User: What chemical problem does this site pose for a nanobody?

Reply: The target is a bacterial HTH arsR-type domain-containing protein. The site spans helices, strands and loops, mixing acidic, basic and hydrophobic side chains, so a binder must cover greasy surfaces while accommodating both kinds of charge. All structures and outcomes here are computed predictions, unchecked by experiment.

User: These are the sequences.

Target: MHLITVKLEEVFQALADRTRIRIMRLLVDTGEEICLCELVDSLQELQYKLSRHLKTLRQAGLLTTIKDGRWLYHRLVTGSPTMGPLSDLIRSVPDEDDVFSGDLARFRERICLREDGRCRVGIQTSDLATGAR

Starting nanobody: EVQLVESGGGLVQAGGSLGLSCSASGLIFSEYTMGWYRQAPGKQREFVARISTADFTQYADTVKGRFTISRDNAKNTVYLQMNSLKPEDTAVYYCSSRETIINQYWGQGTLVTVSS

Predicted starting complex, target first:
């Protein structure tokens, strides 16, 4: 069991952003460990912006990371008594204009590029790729 | 100690169906992604299906529409229902469990033979 102690006000501050809610919703809905390239392709946001959002979520104790070579995967913190109720809240947010379902649909396409369940290819969205050429 | 035990393998005619199960012990099952892989003679092990802790499923293209993965957290068991079996589905099927992307456990495998 991994226990993370965070101030509740810091958690709410970290969640006061639409993109960070989209990141959280995707993680909650999939239960996956997701690399930055997959988040870029799923959310259709610039890599730099997502990297900053991920840092904010990590600093608030909501995410941890797992390194596999050059790939950094992000996952929800588990084992915290606060995370369960928080995940339920995130899951309950209405999906106005199909933003969350769009993110999920693109993720379903993107995750098929994994080999042996591991990331092997960079960003596939041409406007957002720095290494896909 | 994590243990994964597959069952349900056997000989089946092409076009037939077969259900595999995998019982897990030594882990908090609901916190693990569960999956099935297979290895045909002389080939590399390949991904078949995966189900996350949130019941998010993935399938290899070669089995989509024919295979269904499911889990029962109360029984610490993951299942693979295989329908419309083809001779190329012949392989040893391995159960896998994953706490993290890099921390994965394997069963000993169960043989599935599909005869034409």
């Amino acid at each position: 069991m991994h226990l993370i102690t965070v101030k509740l006000e810091e958690v709410f501050q970290a969640l006061a952003d639409r993109t960070r809610i989209r990141i959280m919703r995707l993680l909650v809905d999939t239960g996956e460990e997701i690399c930055l390239c997959e988040l870029v392709d799923s959310l259709q946001e610039l890599q730099y912006k997502l990297s900053r959002h991920l840092k904010t979520l990590r600093q608030a104790g909501l995410l941890t990371t797992i390194k596999d070579g050059r790939w950094l995967y992000h996952r929800l913190v588990t084992g915290s008594p606060t995370m369960g109720p928080l995940s339920d809240l995130i899951r309950s947010v209405p999906d106005e204009d199909d933003v969350f379902s769009g993110d999920l649909a693109r993720f379903r396409e993107r995750i098929c590029l994994r080999e042996d369940g591991r990331c092997r290819v960079g960003i596939q969205t041409s406007d957002l790729a720095t290494g896909a050429r | 100690e994590v243990q994964l035990v597959e069952s349900g393998g056997g000989l089946v005619q092409a076009g037939g169906s077969l259900g595999l199960s995998c019982s897990a012990s030594g882990l908090i099952f609901s916190e693990y992604t569960m999956g099935w892989y297979r290895q045909a003679p002389g080939k590399q092990r390949e991904f078949v299906a995966r189900i996350s802790t949130a019941d998010f499923t993935q399938y290899a293209d070669t089995v989509k529409g024919r295979f269904t993965i499911s889990r029962d957290n109360a029984k610490n068991t993951v299942y693979l229902q295989m329908n419309s079996l083809k001779p190329e589905d012949t392989a040893v099927y391995y159960c896998s469990s994953r706490e993290t992307i890099i921390n994965q456990y394997w069963g000993q495998g169960t043989l599935v033979t599909v005869s034409s």

Numbering is sequential along each chain, not by an antibody scheme. Every replacement is in the binder and is compared with the incumbent, the best design so far.

The first trial is I to N at position 101, in CDR3. The isoleucine lies against target Y73 and R118, and its backbone hydrogen-bonds to E33. How would you rate it for affinity?

Reply: Negative, most likely. The model cannot place this variant reliably. A small polar amide may be a poor substitute for a hydrocarbon beside Y73.

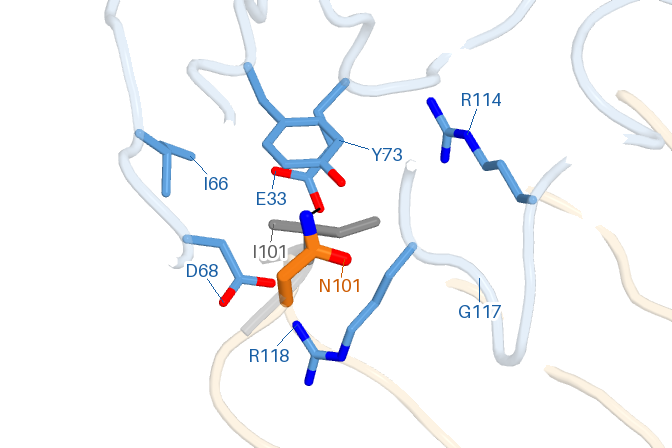
I to N at position 101 near target E33, Y73 and R118, with the old side chain gray, the new one orange and target residues blue. Here and below, any dashes link polar atoms that lie close in one sampled model; some don't hold up in repeat predictions, and the text doesn't count them.

User: Try R to Q at position 50, in CDR2, where arginine only grazes target G117. Would it bind better or worse?

Reply: Better, by prediction, and it becomes the incumbent. Q50 hydrogen-bonds to target E32. Binder R98 gains a salt bridge to E33, although binder F56 loses touch with E32. The shorter, neutral side chain seems to fit this acidic loop more readily.

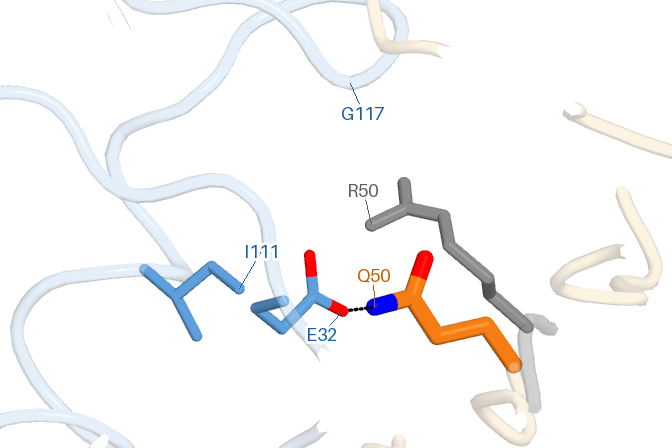
R to Q at position 50, with target E32, I111 and G117.

User: Would T to I at position 100 plus I to N at position 101 help engagement? These CDR3 residues rest on target I66 and Y73, respectively.

Reply: No, the pair should hinder it greatly. I100 spreads over target E33, I66, D68 and Y73, but N101 makes only glancing contacts, and binder I102 leaves I66 and D68. The asparagine, already unfavorable alone, is a likely contributor.

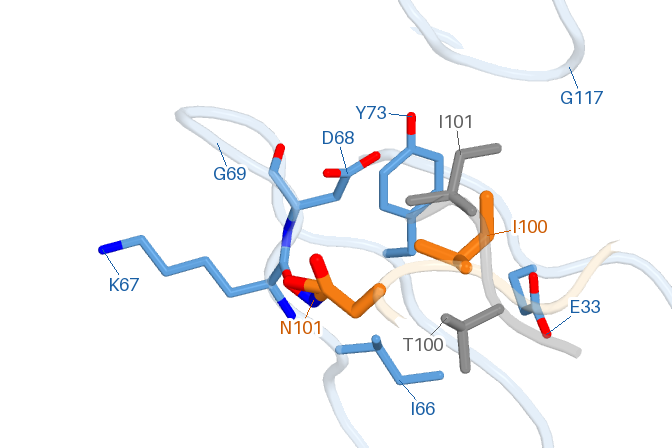
T to I at position 100 and I to N at position 101, with the old binder overlaid on the new pose near target E33, I66, D68 and Y73.

User: Rate F to Y at position 56. This CDR2 ring nestles among target T30, L104, F107 and R108.

Reply: Strongly negative, most likely. Y56 hydrogen-bonds to R108 but loses F107, and binder T57 loses its backbone bond to R108. New contacts from binder Y37 and Q58 do not compensate. The added hydroxyl may disturb how the ring sits.

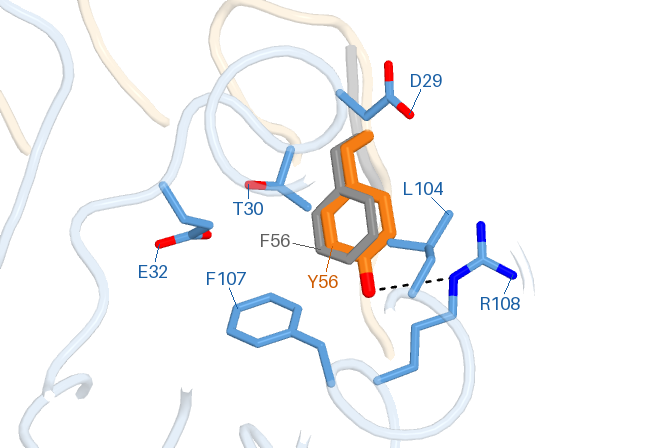
F to Y at position 56, with target T30, L104, F107 and R108.

User: In CDR2, A54 brushes target V28 through G31, and T57 makes that backbone bond. Is A to Y at position 54 with T to K at position 57 better or worse?

Reply: Far worse, as modelled. Y54 settles against target V28 and G31, and K57 keeps the bond, so the contacts do not explain the drop.

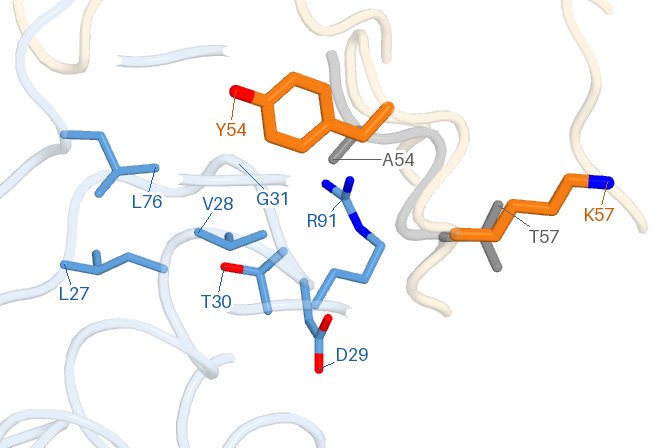
A to Y at position 54 and T to K at position 57, with target V28, D29, T30 and G31.

User: Would S to T at position 52 help? This CDR2 serine hydrogen-bonds to the backbone of target T30.

Reply: Yes, it should, and it is carried forward. Threonine keeps the bond and adds contact with target G31 and E32, while binder E99 gains a backbone bond to R75. The extra methyl probably fills space without sacrificing the hydroxyl.

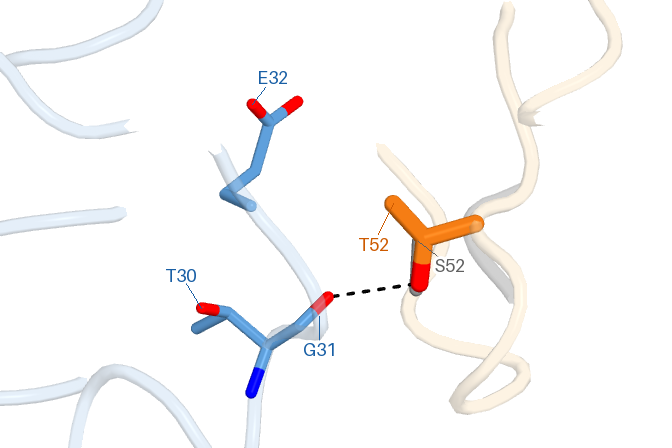
S to T at position 52, with target T30, G31 and E32.

User: Rate T to K at position 100 with I to F at position 101. T100 touches target I66, while I101 touches Y73 and bonds through its backbone to E33 and R118.

Reply: Very negative, most likely. No dependable binding arrangement emerges. Added bulk or charge could be responsible, but neither replacement is isolated.

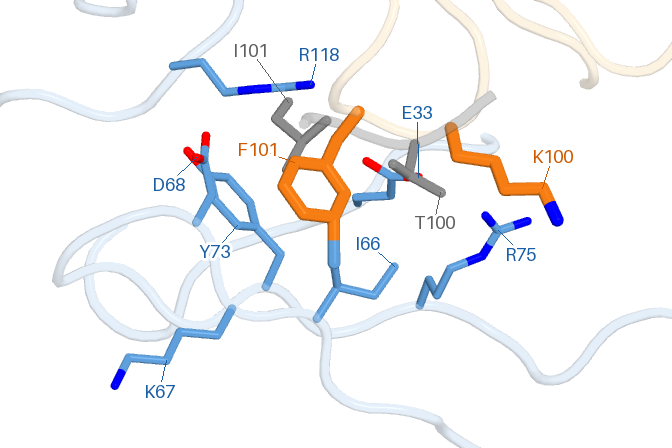
T to K at position 100 and I to F at position 101, with target E33, I66, Y73 and R118.

User: In CDR3, I102 leans on target I66 and D68, and Q104 has no lasting partner. Is I to T at position 102 with Q to R at position 104 better or worse?

Reply: Predicted binding is better, making this the incumbent. T102 keeps only D68, and binder I101 loses its bond to R118. Binder R104 hydrogen-bonds to the backbone of target D116 and G117, despite the like-charged R118 nearby. That new attachment plausibly helps, but the credit belongs to the pair.

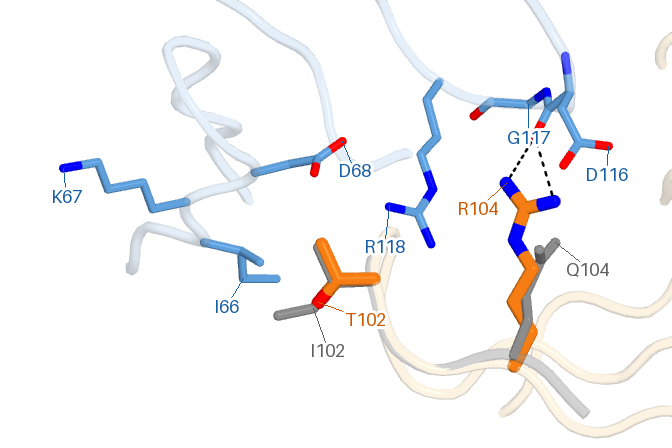
I to T at position 102 and Q to R at position 104, with target I66, D68, D116, G117 and R118.

User: Would R to P at position 98 with I to V at position 101 help? R98, in CDR3, forms salt bridges with target E32 and E33, near R114. I101 contacts E33 and Y73.

Reply: No, it should hinder engagement severely. The model finds no convincing placement. Proline removes the charge and constrains the backbone, while valine has less reach, so either could contribute.

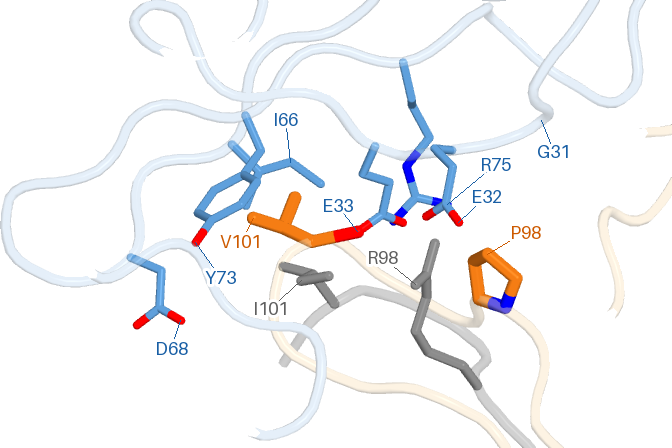
R to P at position 98 and I to V at position 101, with target E32, E33 and Y73.

User: Rate F to I at position 56, where the ring still meets target T30, L104, F107 and R108.

Reply: Sharply negative, most likely. I56 retains only T30. Binder T57 loses its R108 bond, and framework residues Y37 and R45 lose the incumbent's contacts with target D116. A short, branched side chain apparently cannot span this patch.

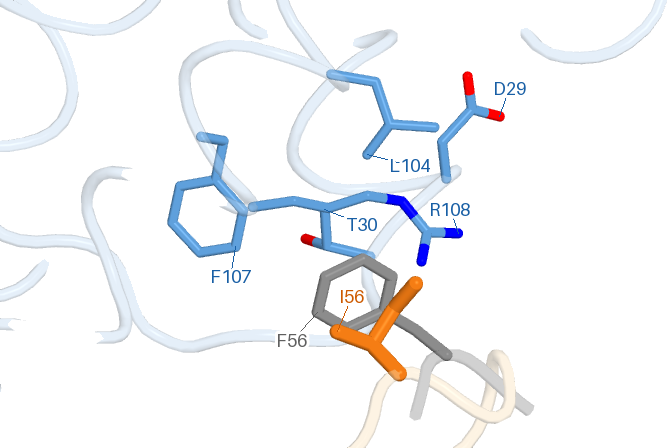
F to I at position 56, with target T30, L104, F107 and R108.

User: Is F to L at position 56, against those same partners, better or worse?

Reply: Much worse, by prediction. Leucine reaches target T30 and R108 but misses L104 and F107, and binder Y37 and R104 let go of D116. Hydrophobicity alone seems insufficient without the ring's shape.

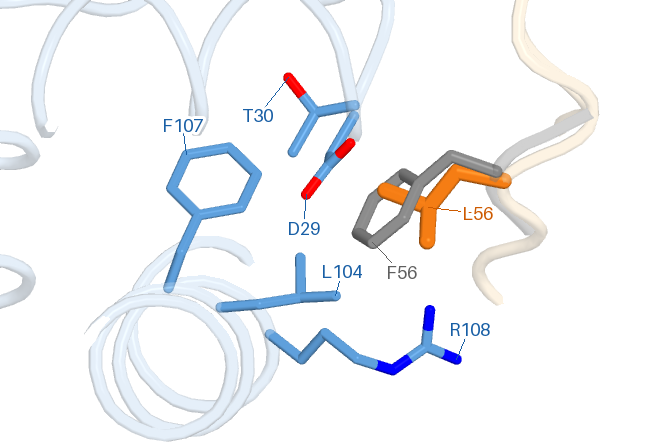
F to L at position 56, with target T30, L104, F107 and R108.

User: Would T to D at position 52 help? The threonine bonds to target T30 and touches G31 and E32.

Reply: No, it should be a major hindrance. The complex cannot be modelled with confidence. Aspartate cannot donate the hydroxyl's hydrogen bond and probably repels E32.

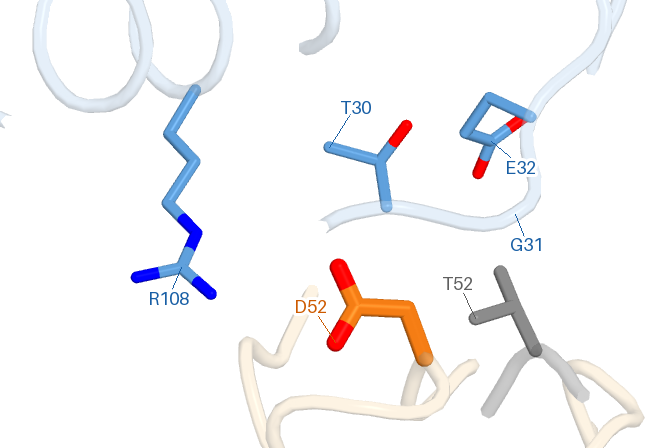
T to D at position 52, with target T30, G31 and E32.

User: Rate E to D at position 99, in CDR3, whose backbone bonds to target R75.

Reply: Negative, most likely. The bond survives, while binder Y37 loses target D116. The local contacts offer no explanation.

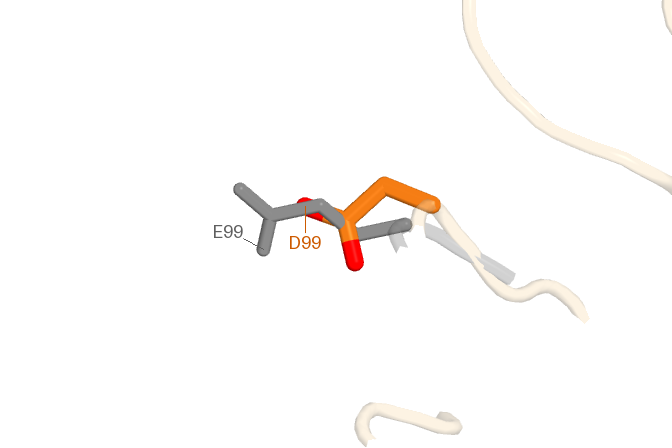
E to D at position 99, with no target residue close enough to draw.

User: Is I to K at position 101 better or worse, given isoleucine's contacts with target E33 and Y73?

Reply: Far worse, as computed. Lysine keeps the backbone bond to E33 but loses Y73, and binder E99 and Y37 lose R75 and D116, respectively. As with asparagine, a polar end seems ill suited here.

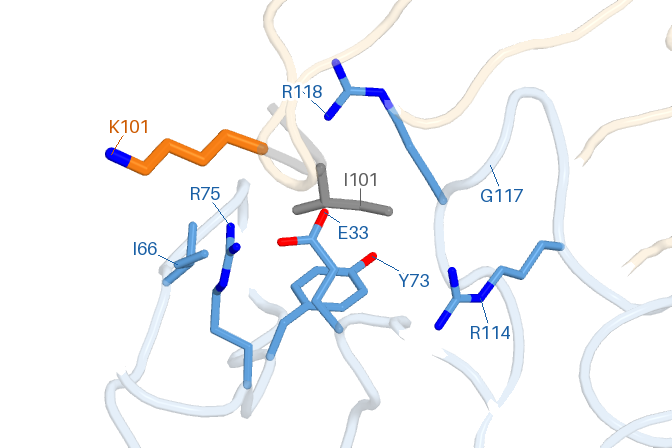
I to K at position 101, with target E33, Y73, R75 and R118.

User: Would R to L at position 98 with T to I at position 102 help? R98 pairs with target E32 and E33, and T102 touches D68.

Reply: No, engagement should suffer badly. I102 regains target I66, but L98 has no consistent partner, and binder Y37 loses D116. The missing salt bridges are the likelier cause, since earlier incumbents carried I102, though this trial cannot separate the two.

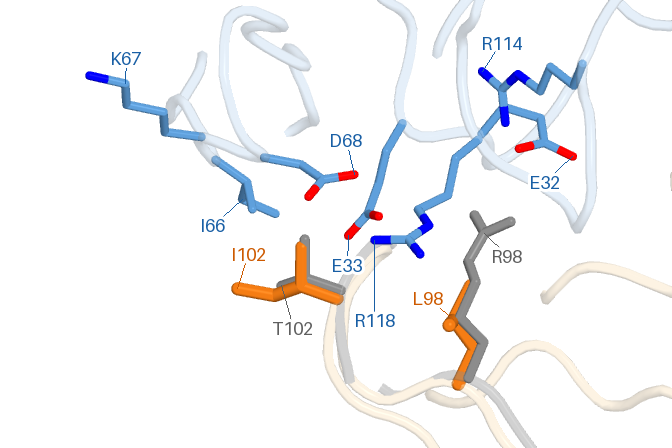
R to L at position 98 and T to I at position 102, with target E32, E33, I66 and D68.

User: Rate F to Y at position 56 with E to Y at position 99. F56 occupies its helical patch, and E99's backbone bonds to target R75.

Reply: Negative, most likely. Y99 keeps the bond, and binder T52 adds contact with T30. This time Y56 holds target T30, L104 and F107 but loses R108. Tyrosine again covers the patch incompletely, although position 99 may also matter.

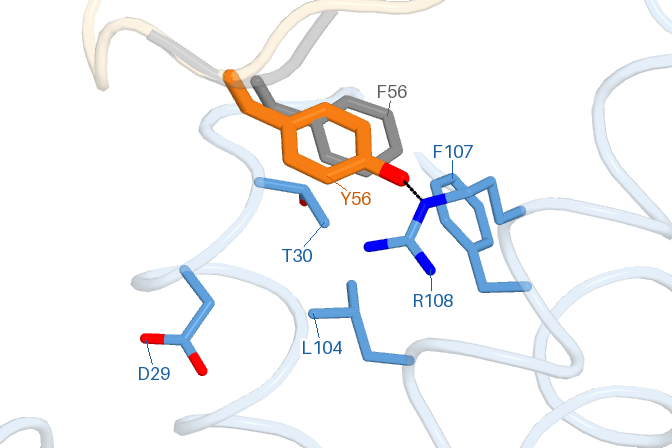
F to Y at position 56, with target T30, L104, F107 and R108.

User: Which design is best overall?

Reply: The one carrying R to Q at position 50, S to T at position 52, I to T at position 102 and Q to R at position 104. It is predicted to bind far better than the start, with a confidently modelled interface.

Final nanobody: EVQLVESGGGLVQAGGSLGLSCSASGLIFSEYTMGWYRQAPGKQREFVAQITTADFTQYADTVKGRFTISRDNAKNTVYLQMNSLKPEDTAVYYCSSRETITNRYWGQGTLVTVSS

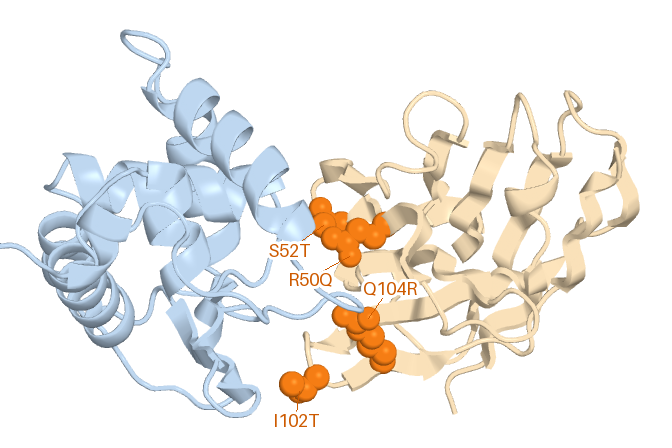
The final complex, with the target pale blue, the binder pale orange and side chains that differ from the start as orange spheres.

User: What does this target want from a binder?

Reply: In CDR2, the predictions favor phenylalanine at 56, spanning target T30, L104, F107 and R108, with neutral hydrogen-bonding residues against the T30 to E32 stretch: glutamine at 50 and threonine at 52.

In CDR3, they favor isoleucine at 101 against target Y73 and glutamate over aspartate at 99. Arginine at 98, bridging target E32 and E33, and the pairing of T102 with R104 are also favored, though on evidence from combined replacements. Binder R104, Y37 and R45 together hold the target loop around D116.

The predictions argue against aspartate at 52, polar or charged residues at 101, aliphatic or hydroxyl-bearing substitutes at 56, and removing the charge at 98.